# Nanobody recognition of a LytTR family DNA-binding protein

A phenylalanine on a strand of the target offers its ring to aliphatic, aromatic and charged side chains of the binder alike. The target is a LytTR family transcriptional regulator DNA-binding domain-containing protein from Paenibacillus, possibly a single domain of it, and the binder is a nanobody. All structures and binding outcomes here are computed predictions, not measurements.

Target sequence: MILTCVKIHDRDGSDSDFVEISLYDVNYIDLWQPTKSRECCPAYHTSTGSYIGLRTLKDISKAYAKYGFKSYDRSTVINENMIKQTETDDRGSKVFFDDGSFVRIRTKL

Starting nanobody: QLQLVESGGGLVQAGGSMRLSCAASRNINDYLMGWHRQAPGKQRELVAKILAGFAFYADSVKGRFTISRDNTKNTVYLQMNSLKVEDTAVYYCAAKDAITLEDYWGQGTQVTVSS

Predicted complex (target, then binder):
Amino acid sequence: MILTCVKIHDRDGSDSDFVEISLYDVNYIDLWQPTKSRECCPAYHTSTGSYIGLRTLKDISKAYAKYGFKSYDRSTVINENMIKQTETDDRGSKVFFDDGSFVRIRTKL
Amino acid sequence: QLQLVESGGGLVQAGGSMRLSCAASRNINDYLMGWHRQAPGKQRELVAKILAGFAFYADSVKGRFTISRDNTKNTVYLQMNSLKVEDTAVYYCAAKDAITLEDYWGQGTQVTVSS
């Protein structure tokens, strides 16, 4: 499954800022807020970079449920196929991926 | 099906300005919106595109053209300033579904720049 996105980092204003990414490489999706903006965009996080997409997290979790994506809270959709381990404490959980990155969610797992 | 209808084309003198509009039949928030053009005897080329507030422009129009959108009106605009004879073409509105990658095209509007 291929998605059309925009790089969050290292943009140069050229066509190469617009990229196609594989949904299978995505660890999790959260919300990104551009500097000095009140609007948020869904951000797709991979081991090689982070990318801005369209739609809402609600629509994304629904559309990608068949690929193993699940809403863990209002601001986070996780690819369950990419989870390495989880750690739970009194404030929620950390979900770790193979690249050593993690995302924190409010849900205790 | 998403339907796209361009308007605002016509005849303009070189150095002039013109604004094209593209009305969509439904909400455009979920689409990569763009403008392409095709001059006589040439292949269709990308002019500008916009996704999530980020825009790209072809080198031949950068600094002269501005793409924008108004989500409340389901409309995309192309503001064309400092027009050149070389900008003469049929201009097409295009939309790509950001998830399915399906493409939709308008019928086009003629822009003619006279010297």

Numbering is sequential along each chain and follows no antibody scheme. Mutations are always in the binder, whose recognition loops are CDR1, CDR2 and CDR3. Each variant is made from and compared with the current lead, initially the starting nanobody.

1. K49D/F56L alters CDR2, where K49 forms a salt bridge with target D15 and touches F18, and F56 lies against target S14, D15 and F18. For this pair, predicted binding worsens. No reliable pose emerges, but an aspartate facing target D15 would plausibly turn attraction into repulsion.

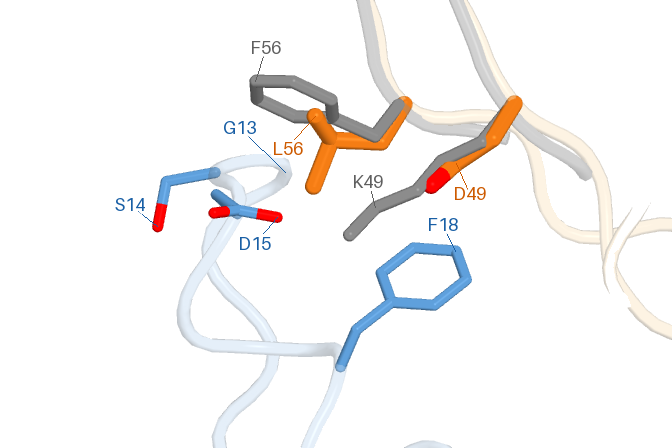
K49D/F56L overlaid on the lead's pose near target S14, D15 and F18, with old side chains gray, new ones orange and target residues blue. Here and below, any dashes link polar atoms that lie close in one sampled model; a bond that most other predictions lack is treated as absent in the text.

2. L32F/F54Y changes a leucine touching target F18 and a ring nestled among target V6, R11, W32 and I52. If you make these mutations, predicted binding goes down sharply. The binder's placement is uncertain, and the effects of the added bulk and the added hydroxyl cannot be separated.

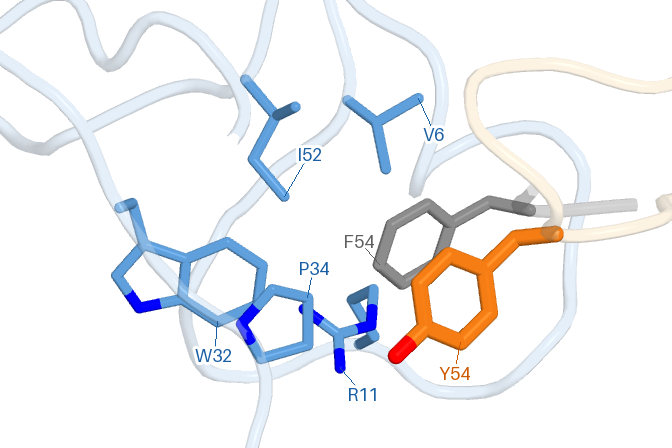
F54Y overlaid on the lead's pose near target V6, R11, W32 and I52.

3. Y31F/K49F/I99Y/L101H spans all three loops. Y31 grazes target L54, K49 pairs with target D15, I99 meets target R55 and Y64, and L101 touches target I2. According to the prediction, this variant binds far worse than the current lead. Its geometry is unresolved; the lost charge pair and a more polar CDR3 are both possible causes.

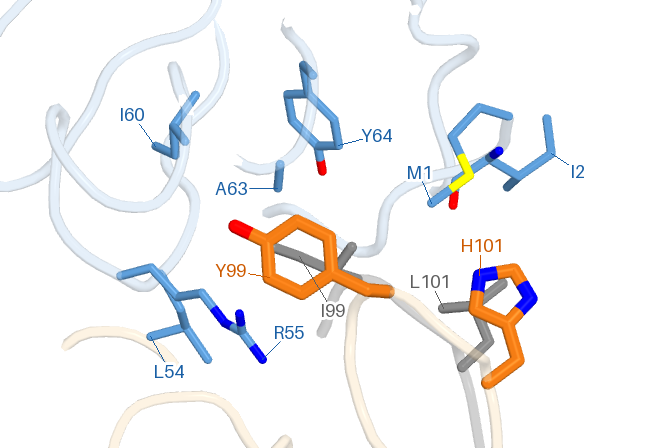
I99Y/L101H overlaid on the lead's pose near target I2, R55 and Y64.

4. N29L/D30E replaces an asparagine that brushes target L54 and an aspartate salt-bridged to target R55. The pair is predicted to be about neutral for binding and is not kept. E30 preserves the bridge, though near the like charge of target D59, and L29 only skims target L54 and R55, which may explain why little changes.

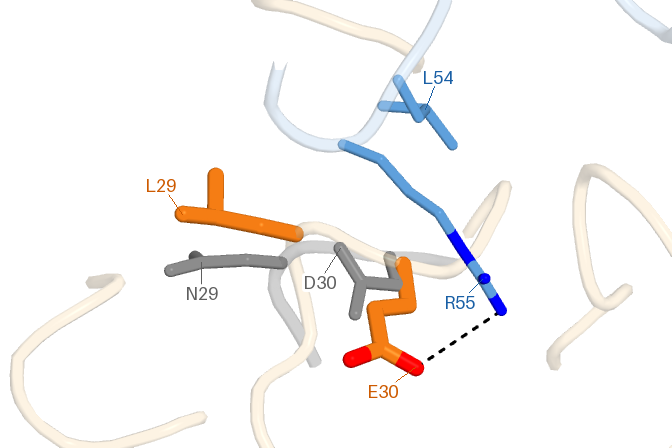
N29L/D30E beside target L54 and R55.

5. A55P/F56Y changes an alanine at the fringe of target F18 and the ring covering target S14, D15 and F18. This CDR2 pair greatly weakens predicted binding. No dependable pose results. Proline may distort the loop by restricting its backbone, although it is not tested alone.

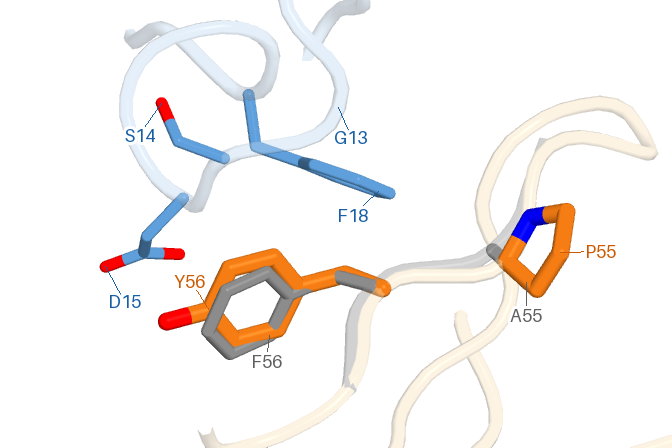
A55P/F56Y overlaid on the lead's pose near target S14, D15 and F18.

6. F56N/I99Q puts amides in place of the ring on target S14, D15 and F18 and the isoleucine against target R55 and Y64. Here predicted binding worsens greatly. The new contacts are uncertain, but both mutations give up nonpolar surface, a likely cost to packing.

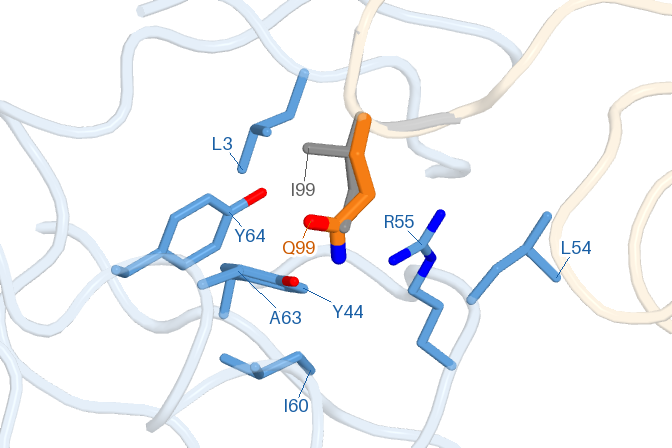
I99Q overlaid on the lead's pose near target L3, R55 and Y64.

7. Y31T/K49H/F56Y/A98Y affects Y31 and A98, both beside target L54, along with K49 and F56 at target D15 and F18. With these mutations, expected binding falls steeply. The model settles on no clear arrangement; a lost salt bridge or crowding at binder position 98 could contribute.

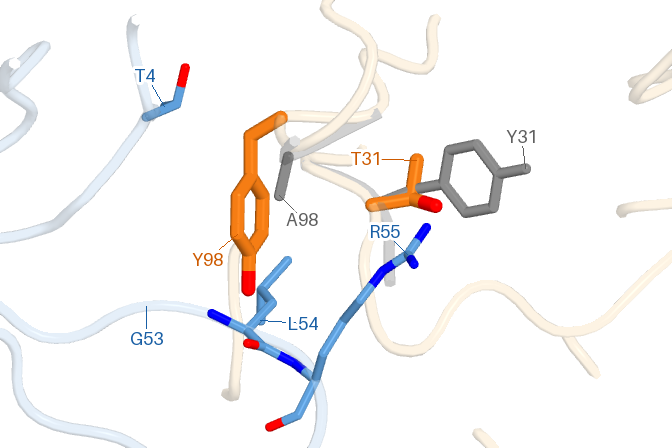
Y31T/A98Y overlaid on the lead's pose near target T4, L54 and R55.

8. N29T/D30F changes the residue brushing target L54 and the acidic partner of target R55. The prediction has this variant binding worse than the current lead. Phenylalanine cannot form a salt bridge, but without a trustworthy pose the cause remains open.

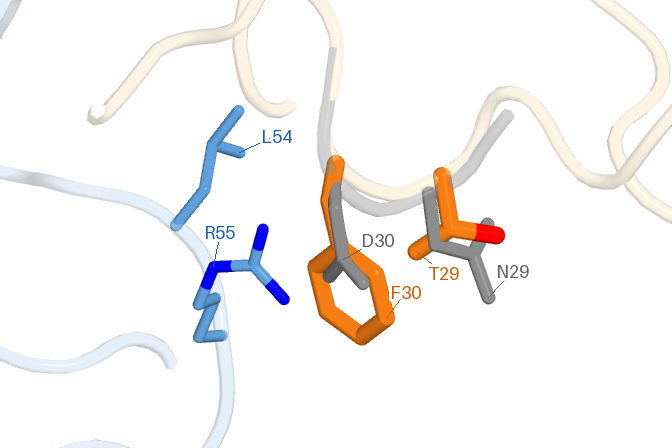
N29T/D30F beside target L54 and R55.

9. N29D/L51D alters the peripheral N29, near target L54, and a leucine seated among target V6, T4, F18 and L54. The pair is strongly unfavorable for predicted binding. Although the pose is undetermined, stripping water from a carboxylate to place it on this largely nonpolar patch is probably costly.

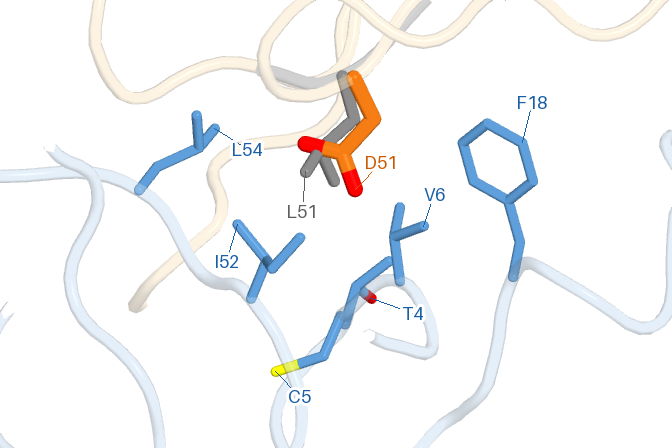
L51D overlaid on the lead's pose near target T4, V6, F18 and L54.

10. L51M/F54Y changes that same leucine and the ring against target V6, R11, W32 and I52. This CDR2 pair strengthens predicted binding, and the variant becomes the current lead. M51 keeps the leucine's contacts and adds target C5, while Y54 trades target W32 for P34. In CDR3, I99 gains target L3 and L101 gains target T4, suggesting a better overall seating. Since tyrosine is accepted here, L32F is the likelier liability in variant 2.

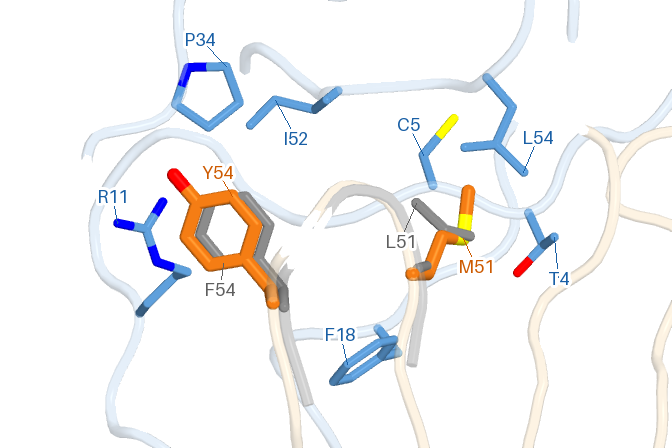
L51M/F54Y among target C5, R11, F18, P34 and I52.

11. A98S/L101W alters CDR3. A98 touches target L54 and shares a backbone hydrogen bond with target T4, while L101 rests on target I2, T4 and E20. For these mutations, computed binding worsens. W101 gains a hydrogen bond to the backbone of target I2 but leaves T4, and S98 loses its backbone bond. The looser hold on target T4 may outweigh the gain.

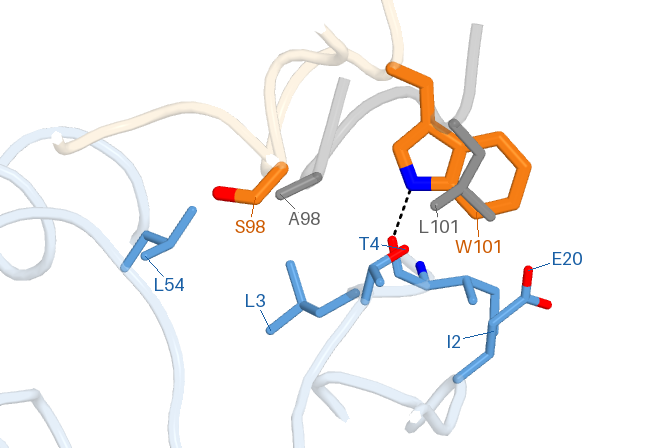
A98S/L101W beside target I2, T4, E20 and L54.

12. Y54D/I99V replaces the ring on target V6, R11, P34 and I52 and shortens the side chain against target L3 and R55. If you make both, predicted binding drops sharply. No pose is well defined, but any attraction between aspartate and target R11 seems unable to repay the lost packing.

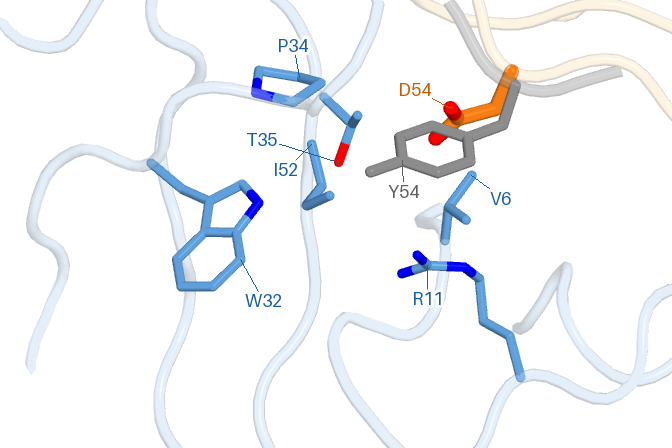
Y54D overlaid on the lead's pose near target V6, R11, P34 and I52.

13. Y31I/Y54H/A98Q/I99Y changes that ring again, together with Y31 near target L54, A98 at target T4 and L54, and I99 on target L3 and R55. According to the prediction, the variant binds far worse than the current lead. Its contacts cannot be assigned, though added polarity at several packing positions is a plausible cause.

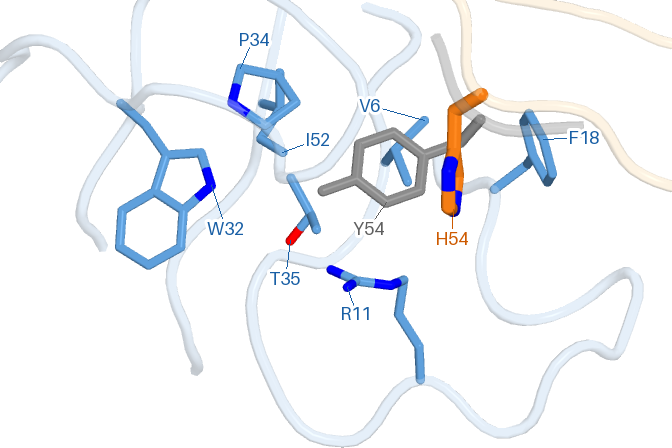
Y54H overlaid on the lead's pose near target V6, R11, P34 and I52.

14. D30Y/L101G replaces the aspartate paired with target R55 and the leucine on target I2, T4 and E20. The combination is favorable for predicted binding and becomes the current lead. Y30 lies against target R55 with no salt bridge, and G101 makes no lasting contact. These contacts do not explain the gain.

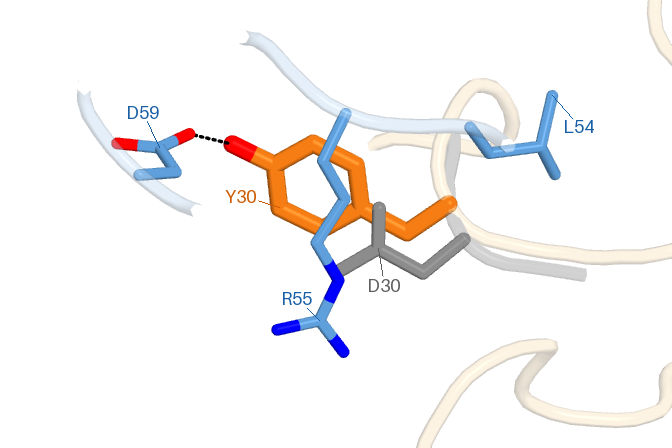
D30Y beside target L54, R55 and D59.

15. Y54D/D97P changes a tyrosine that touches target V6, R11 and I52, now with a hydrogen bond to R11, and an aspartate salt-bridged to target R55. This CDR2 and CDR3 pair greatly weakens modelled binding. The pose is unreliable, but the result fits a need for the ring, and proline may also strain CDR3.

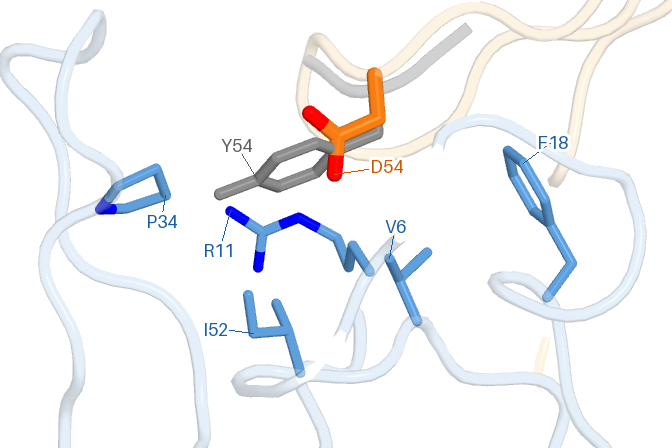
Y54D overlaid on the lead's pose near target V6, R11 and I52.

16. Y30D/M51L/F56Y/I99F restores two starting residues and changes two others. Y30 touches target R55; M51 spans target T4 to V6, F18, G53 and L54; F56 covers target S14, D15 and F18; and I99 meets target R55 and Y64. For this set, predicted binding improves, making it the current lead. D30 regains its salt bridge, L51 gives up only target G53, and Y56 keeps its predecessor's partners. F99 spreads over target M1, L3, L54 and R55, while D97 loses its bridge and A98 leaves target L54. The broader nonpolar contact may help, though no mutation is isolated.

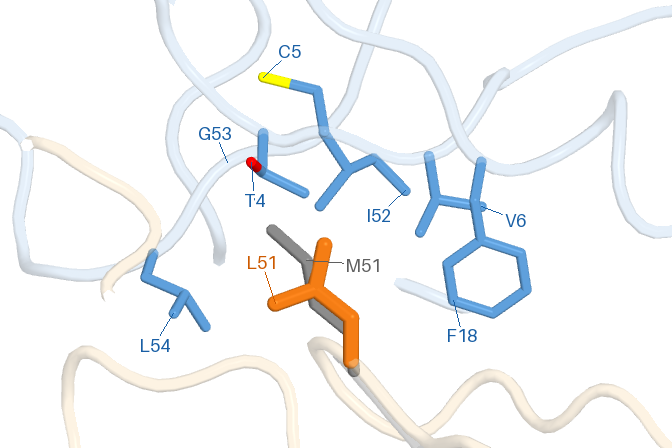
M51L among target T4, C5, V6, F18 and L54.

17. Y54F/A98T removes the hydroxyl from the ring on target V6, R11 and I52 and enlarges the alanine whose backbone bonds to target T4. With both mutations, predicted binding goes down. Yet F54 adds target W32, T98 keeps the backbone bond while touching target T4 and L54, and F99 reaches target Y64. The contacts leave the decline unexplained.

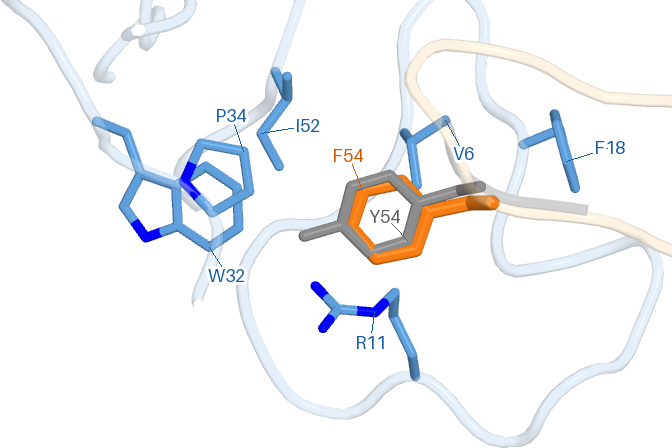
Y54F among target V6, R11, W32 and I52.

Variant 16 is the best overall. It differs from the start by F54Y/F56Y/I99F/L101G and is predicted to bind far better, through a confidently modelled interface.

Final nanobody: QLQLVESGGGLVQAGGSMRLSCAASRNINDYLMGWHRQAPGKQRELVAKILAGYAYYADSVKGRFTISRDNTKNTVYLQMNSLKVEDTAVYYCAAKDAFTGEDYWGQGTQVTVSS

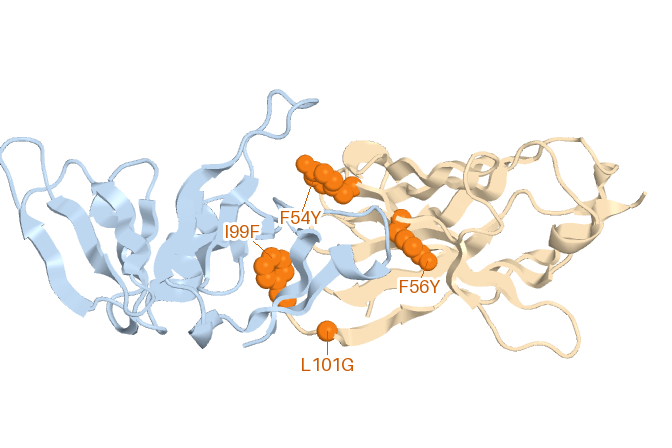
The final complex, with the target pale blue, the binder pale orange and side chains that differ from the start as orange spheres.

The predictions favor a binder whose CDR2 covers the target's strand surface around V6 and F18. That means leucine or methionine at binder position 51 and aromatic rings at 54 and 56, both tyrosine in the best design, supported by leucine at 32. In CDR3 they favor a small alanine at 98, its backbone bonded to target T4, and a hydrophobic residue at 99, where phenylalanine reaches target M1 and L3. Position 101 needs no side chain. Binder K49 and D30 complement target D15 and R55, although the second pair appears dispensable in some combinations.

The predictions disfavor acidic residues at binder positions 49, 51 and 54, larger residues at 32 and 98, polar groups at 99, and proline at 55 or 97. Each of these appears only alongside other mutations, so the individual warnings remain inferences.